The target is a glyoxalase from Actinomycetota. The site addressed here centres on one of its β-strands and takes in the neighbouring strands, loops and a helix. The binder, an 82-residue minibinder, pairs a strand of its own with that target strand.

Target sequence: MENNITETPSMVWPTLIYNDAPAAIKFLKAVGFTAAIVVPNDEDASVIEHCQLRWPEGGGVMLGTAGRDGNEFSQRPTGGGAVYVVTAGPDQAFERAVAAGASVFRQMEGQDYGGRGGTVADAEGNLWSFGDYRGE

Starting binder: RLRPFSNPENQRRARELLENPGELRGEVVMLIDGKYYAFRVDEDGNVYDIEDPEIREKARRRFERVRRFLERFYGYRFRFRR

Co-folded model of the target and the binder:
Amino acid sequence: MENNITETPSMVWPTLIYNDAPAAIKFLKAVGFTAAIVVPNDEDASVIEHCQLRWPEGGGVMLGTAGRDGNEFSQRPTGGGAVYVVTAGPDQAFERAVAAGASVFRQMEGQDYGGRGGTVADAEGNLWSFGDYRGE
Amino acid sequence: RLRPFSNPENQRRARELLENPGELRGEVVMLIDGKYYAFRVDEDGNVYDIEDPEIREKARRRFERVRRFLERFYGYRFRFRR
């Protein structure tokens, strides 16, 4: 089996709660995330108990359905998240997100440092930024 | 409990399920070694529906870690039963 040493495990995982988690998974896949695991509720297919999505260039997010009994984390308000995705293709990711139904929160634009960035809001109000600024 | 799918059948089914995540019927979908697999897990952690024993064991171990993580950190109780 070939070694996967080029794929570094993410050290920080934003965790999000969605009222319509299946729709969120479809949206994030359309943006460019790869599903690593999807665990549905055994009795209600619309309820996602846990999902991990990875970005092809590194990093990932976790999500699940809001309002699940016996899960205090799922009782938090939806729509308050903001995630910045570092990518070599910010224009393409932004365009895929808008094509998948996201609204523009901050238009994709060039920056003085020579890079680009923009932000969309997903259907539940979480903000997704795409840019090539890699942090310091 | 039915016999496991062959790997190609399972991978095709897993990809189909990911196109419509709201239609998953108690099957976990997981990316293992670059390919998608769909499988059911019982309350004891046994994995079904994967014919290849090496892939089945990877699925079992990874799901066990996810299950323990969720139960310990988020107070989670899985209701995923077959």

All structures and outcomes here are computed by structure prediction, not measured.

## Step 1: G22Y and Y76K

In the binder's loops, Gly22 only grazes target Pro22, Ala45 and Ser46, while Tyr76 rests on target Glu49 and Asn71 and hydrogen-bonds to Arg68 and the Glu49 backbone. Can you tell me whether G22Y with Y76K improves predicted affinity?

Yes, it does, and both changes are carried forward. Tyr22 lies against target Asp20 and Pro22 and hydrogen-bonds to Asp20. Lys76 bonds to the backbone of target Asp69, and binder Leu18 loses its backbone hydrogen bond to target Lys29. The new ring may supply surface that glycine lacks, but this step cannot divide the credit.

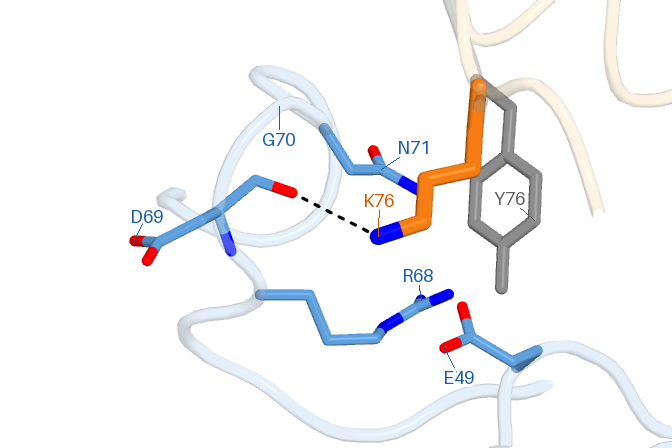
Y76K near target Glu49, Arg68, Asp69 and Asn71, with the old side chain gray, the new one orange and target residues blue. Here and below, any dashes link polar atoms that lie close in one sampled model; only those that persist from model to model count as bonds in the text.

## Step 2: Y22K

Binder Tyr22 now touches target Asp20 and Pro22. In predicted binding, is Y22K an improvement or a regression over the best design so far?

A regression, so tyrosine stays. Lys22 keeps only the Pro22 contact and forms no salt bridge with Asp20. A hydroxyl-tipped ring seems to suit this spot better than a flexible, charged chain.

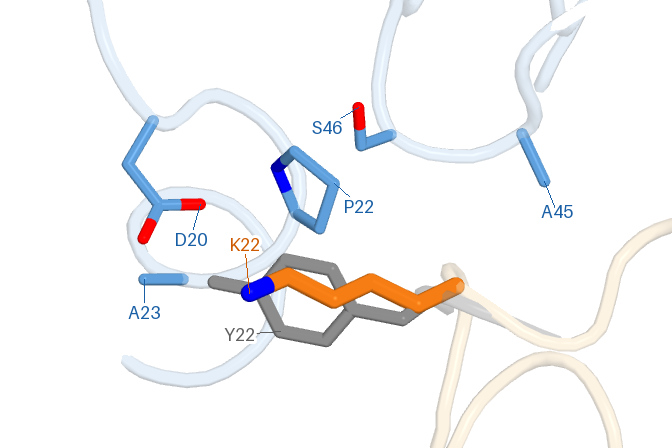
Y22K beside target Asp20, Pro22 and Ser46.

## Step 3: P21L

Binder Pro21, in a loop, sits against Pro22, Ile25 and Lys26 of a target helix. Could P21L cost the binder some of its modelled grip?

No, the grip tightens, and the change is kept. Leu21 touches target Pro22 and Ile25, and its longer nonpolar side chain probably fits them better. Shifts elsewhere may also help: binder Leu18 regains its bond to target Lys29, and binder Lys76 forms a salt bridge with target Glu49.

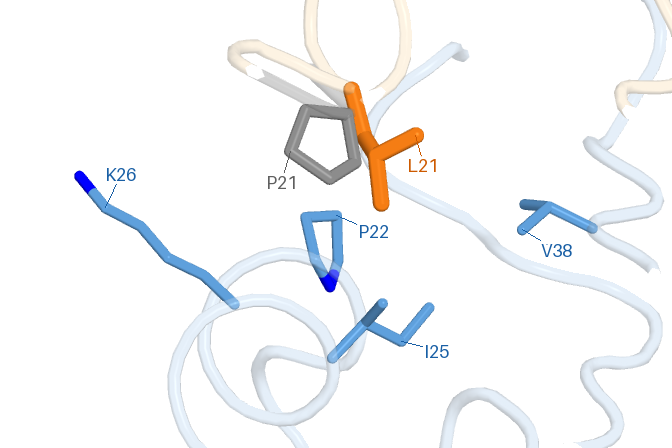
P21L beside target Pro22, Ile25 and Lys26.

## Step 4: V66L and R81A

Val66, in the binder's second helix, contacts target Ile37, and Arg81, in its tail, leans on target Asp42. Do V66L and R81A together improve complementarity?

No, predicted binding worsens, and neither is kept. Leu66 reaches target His50 as well as Ile37, Ala81 hardly meets Asp42, and binder Phe69 comes off target Met62. The larger leucine may nudge the helix, though either change could be responsible.

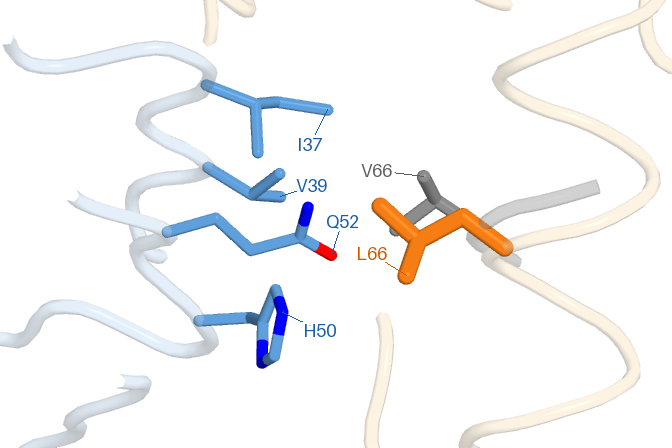
V66L among target Ile37, Val39, His50 and Gln52.

## Step 5: Y36I

Tyr36, on the binder's second strand, covers target Ala35 and hydrogen-bonds to its backbone. Would you expect Y36I to improve affinity?

No, predicted affinity drops sharply, and the change is discarded. Ile36 scarcely reaches Ala35. Shorter and without a hydroxyl, it gives up both the packing and the hydrogen bond, and either loss could matter.

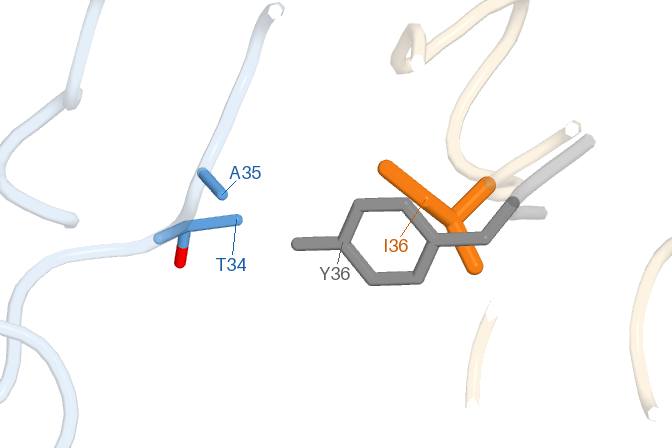
Y36I beside target Thr34 and Ala35.

## Step 6: L21S and F78L

Binder Leu21 rests on target Pro22 and Ile25, and binder loop residue Phe78 on target Val39. Is the variant with L21S and F78L predicted to be an improvement or a regression?

A large regression, and both changes are dropped. The prediction no longer settles on a reliable pose, so no new contacts can be read. Both changes shrink a side chain that meets nonpolar surface, a plausible cause, but their effects cannot be separated.

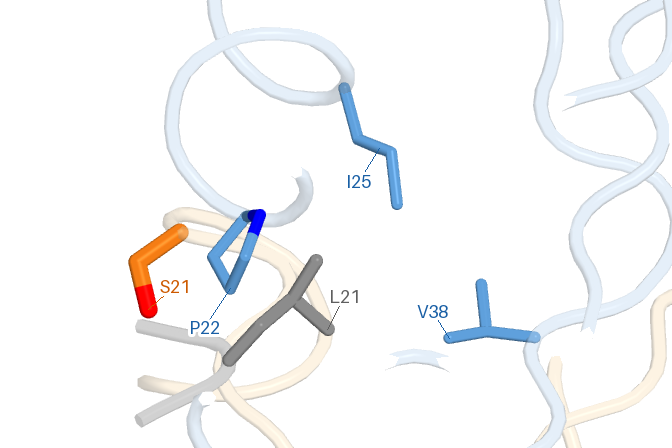
L21S near target Pro22, Ile25 and Val38, with the variant laid onto the earlier design's pose.

## Step 7: L24I

Binder Leu24, in a loop, lies against target Pro40. Could L24I weaken the predicted hold on the target?

Yes, the hold loosens, so leucine stays. Ile24 still meets Pro40, and the contacts do not explain the loss. Branching closer to the backbone may suit this loop less well.

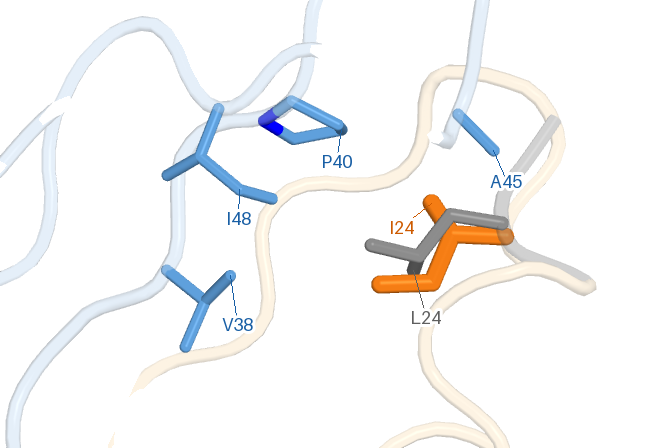
L24I near target Val38, Pro40 and Ile48.

## Step 8: R81K

Binder Arg81 rests against target Asp42. Does R81K make for a better fit?

No, predicted binding is essentially unchanged, and arginine remains. Lys81 has no consistent contact with the target, so the Asp42 contact appears dispensable. That points tentatively to V66L as the source of the loss in step 4.

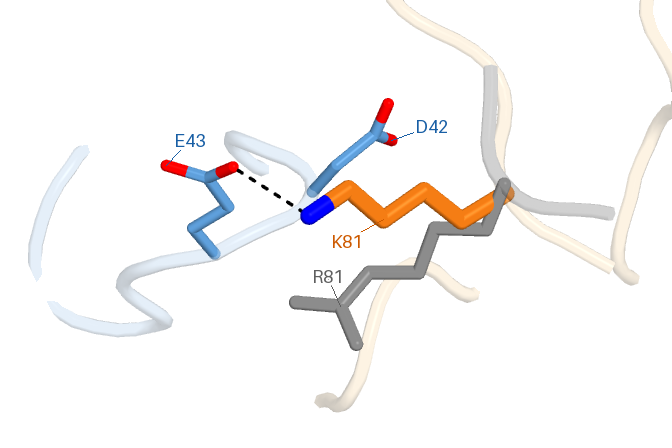
R81K near target Asp42 and Glu43.

## Step 9: Y74W

Tyr74, in the binder's second helix, meets target Phe73. Can you say whether Y74W raises predicted affinity?

No, it holds about steady, and the change is not adopted. Trp74 keeps Phe73 and adds target Thr15, while the backbone of binder Phe80 bonds to target Asp42. Either aromatic side chain seems adequate here, and extra contacts need not bring a gain.

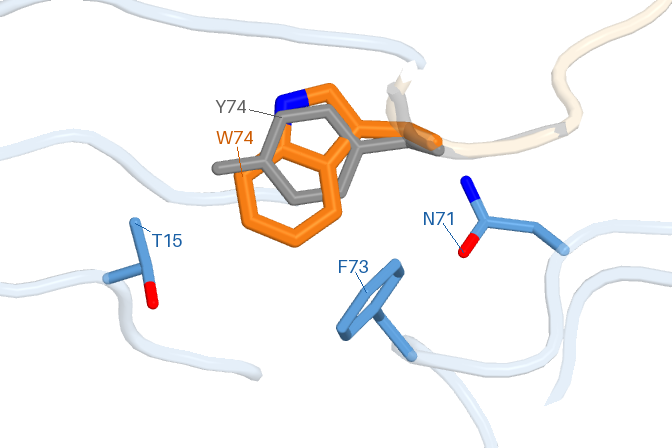
Y74W near target Thr15, Asn71 and Phe73.

## Step 10: E27F

Glu27, just before the binder's first strand, only brushes target Val38 and Pro40. In computed binding, is E27F a gain or a loss against the best design so far?

A gain, and it is carried forward. Phe27 is just as loosely in touch with those residues, so direct contacts do not explain the result. Elsewhere, binder Tyr22 settles against target Asp20, while binder Leu18 loses its bond to target Lys29 and binder Val28 leaves target Val39. Removing a negative charge near an acid-rich target loop may help, or the ring may steady the binder's own loop.

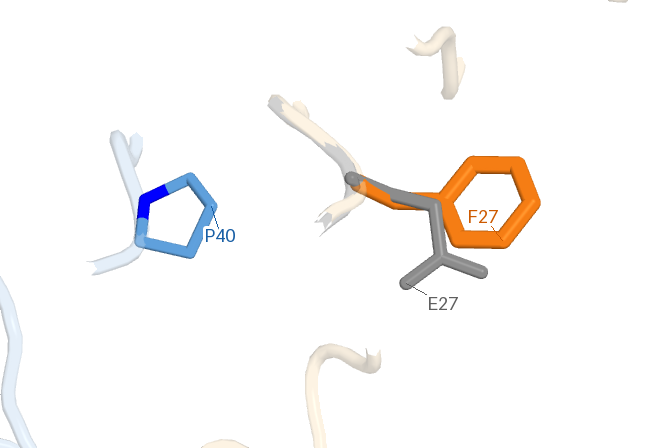
E27F near target Pro40.

## Step 11: F80I

In the best design so far, the backbone of Phe80, in the binder's tail, hydrogen-bonds to target Asp42. Could F80I cost some of the predicted grip?

No, the grip stays much as before, and phenylalanine remains. Ile80 makes no lasting target contact, and binder Lys76 stops packing against target Glu49. Neither interaction appears to carry much weight.

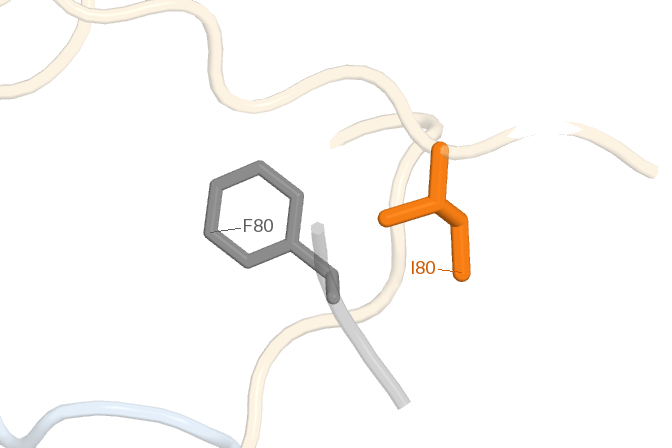
F80I, with the old binder laid onto the new pose and no target residue close enough to be drawn.

## Step 12: L21Y

Binder Leu21 sits on the helical patch formed by target Pro22 and Ile25. Does L21Y improve complementarity there?

No, predicted binding is far worse, with no dependable pose, and leucine stays. Tyrosine is probably too bulky or too polar at its tip. Taken with proline and the paired serine change, this suggests that the patch prefers a medium-sized nonpolar side chain.

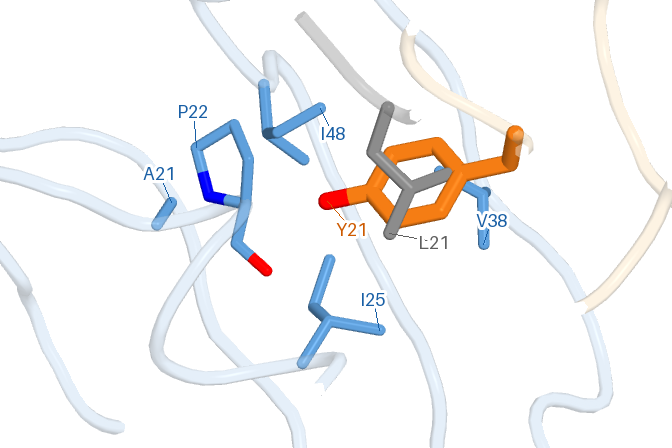
L21Y among target Pro22, Ile25, Val38 and Ile48.

## Step 13: R79M

Arg79, in the binder's tail, only skims target Asp42 and Glu43. Should we expect R79M to improve affinity?

No, predicted affinity is about level, and the change is set aside. Met79 just brushes Asp42. Although the nearby target residues are acidic, the positive charge seems to contribute little, perhaps because it is so loosely engaged.

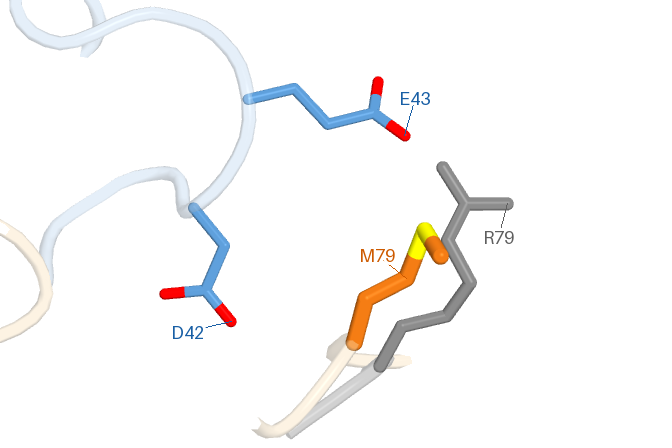
R79M near target Asp42 and Glu43.

## Step 14: L18A

Leu18, in the binder's first helix, now makes only glancing contact with target Lys29 and Val38. Does L18A move predicted binding forward or back?

Far back, so leucine is retained. The variant has no convincing placement on the target, a loss that such light contacts do not account for. Leu18 may support the binder's own fold, holding the following loop in position.

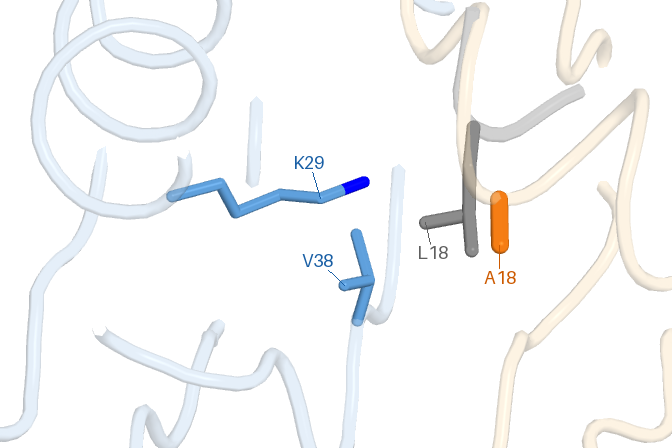
L18A near target Lys29 and Val38.

## Step 15: Y36R

Binder Tyr36 both lies over target Ala35 and bonds to its backbone. Could Y36R loosen the modelled grip?

Yes, greatly, and tyrosine stays. Arg36 keeps a hydrogen bond to that backbone but loses the packing, while binder Val28 regains target Val39. Since isoleucine also fares badly, the ring itself probably matters, and a hydrogen bond alone cannot replace it.

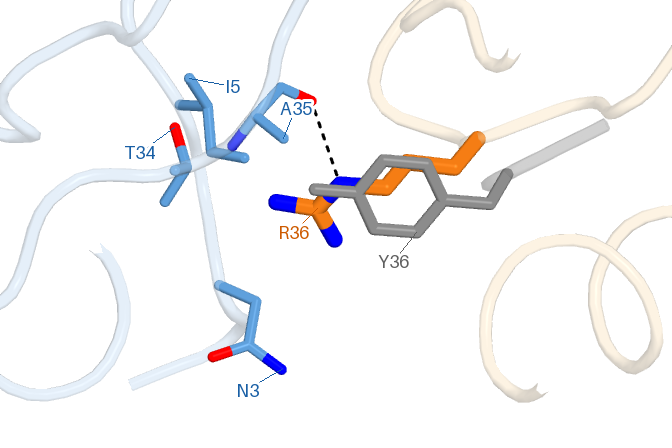
Y36R near target Asn3, Ile5, Thr34 and Ala35.

## Step 16: V66D

Binder Val66 makes a nonpolar contact with target Ile37. Does V66D suit this surface better?

No, predicted binding worsens, and valine is kept. Asp66 hydrogen-bonds to target His50 and Gln52 but leaves Ile37. Binder Val28 regains target Val39, while binder Phe69 loses target Met62, as it does in step 4. The new bonds probably do not repay the cost of partly burying a charge and giving up nonpolar packing.

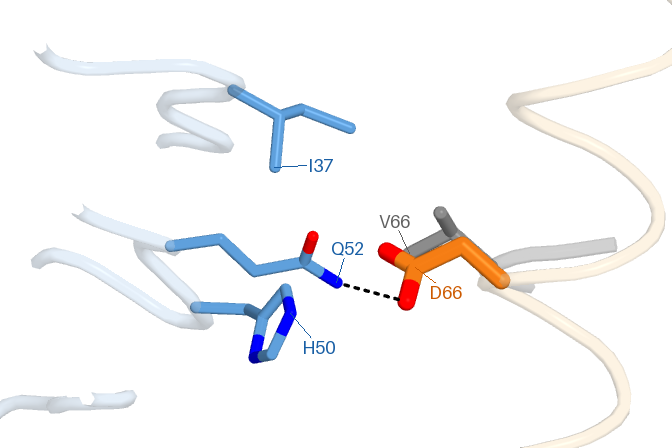
V66D among target Ile37, His50 and Gln52.

## Step 17: L18A and K35E

Binder Leu18 lightly touches target Lys29 and Val38, and Lys35, on the binder's second strand, forms a salt bridge with target Glu2. Can you tell me whether L18A with K35E improves predicted affinity?

No, it falls steeply, no trustworthy pose emerges, and both changes are discarded. Glu35 might repel Glu2, but L18A alone already causes such a collapse, so the effect of the charge reversal remains unknown.

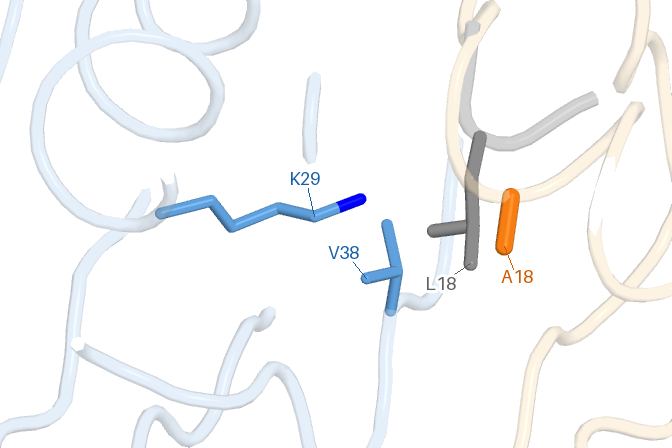
L18A, from the variant that also carries K35E, near target Lys29 and Val38.

## Step 18: G34Y

Gly34, in the turn leading to the binder's second strand, grazes target Glu2 and Asn3. Is G34Y an improvement or a regression in predicted binding?

A regression, so glycine stays. Tyr34 only brushes Asn3, and binder Val28 picks up target Val39. These contacts do not explain the decline, but turns often need backbone angles that glycine adopts most easily.

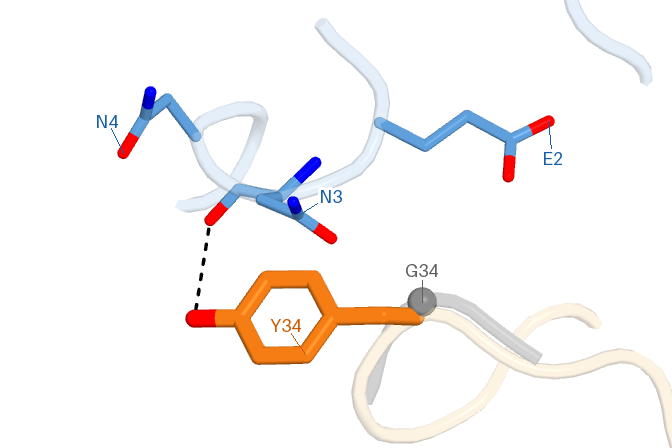
G34Y near target Glu2, Asn3 and Asn4.

## Step 19: Y22W and F27V

Binder Tyr22 hydrogen-bonds to target Asp20 and rests on it and on Pro22, while binder Phe27 skims target Val38 and Pro40. Could Y22W with F27V cost some of the predicted grip?

Yes, the grip weakens, and neither change is kept. Trp22 touches target Pro22 and Ser46 but loses Asp20, and Val27 remains peripheral. The loss comes despite new contacts: a salt bridge from binder Glu19 to target Lys29, packing of binder Leu24 on target Val38, and a backbone bond from binder Gly26 to target Asn41. Losing Asp20 echoes step 2, though F27V may share the blame.

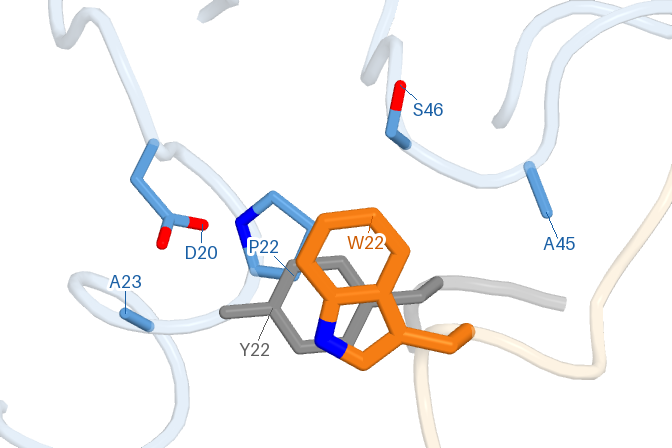
Y22W near target Asp20, Pro22 and Ser46.

## What the target asks of a binder

The best design overall comes from step 10 and carries P21L, G22Y, E27F and Y76K. It is predicted to bind far better than the starting design, with a confidently modelled interface.

Final binder: RLRPFSNPENQRRARELLENLYELRGFVVMLIDGKYYAFRVDEDGNVYDIEDPEIREKARRRFERVRRFLERFYGKRFRFRR

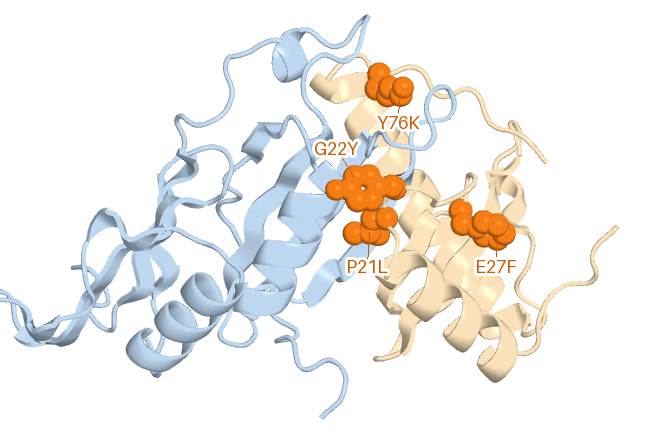
The whole final complex, with the target pale blue, the binder pale orange and the side chains that differ from the start as orange spheres.

The modelled interface is built on strand pairing, with binder Val29 and Leu31 bonding backbone to backbone with target Val38 and Ala36. Around it, binder Val28, Met30 and Val66 cover target Ile37, and binder Phe63 and Phe78 cover target Val39. Binder Phe69 and Leu70 meet target Met62 and His50, and binder Lys35 and Lys76 form salt bridges with target Glu2 and Glu49. Of these binder positions, only 66 is changed on its own, and the predictions favor keeping its compact, nonpolar valine.

They also favor a medium-sized nonpolar side chain at binder position 21, against target Pro22 and Ile25, and tyrosines at 22 and 36, which combine packing with hydrogen bonds to target Asp20 and Ala35. Leucine is preferred at 24, beside target Pro40, and either tyrosine or tryptophan serves at 74, beside target Phe73. Leu18, Phe27 and Gly34 are favored despite little direct contact, while positions 79 to 81 tolerate the single changes tried.

The predictions argue against shrinking Leu18, placing a bulky ring at 21 or 34, removing the ring at 22 or 36, and trading nonpolar packing at 66 for a charge.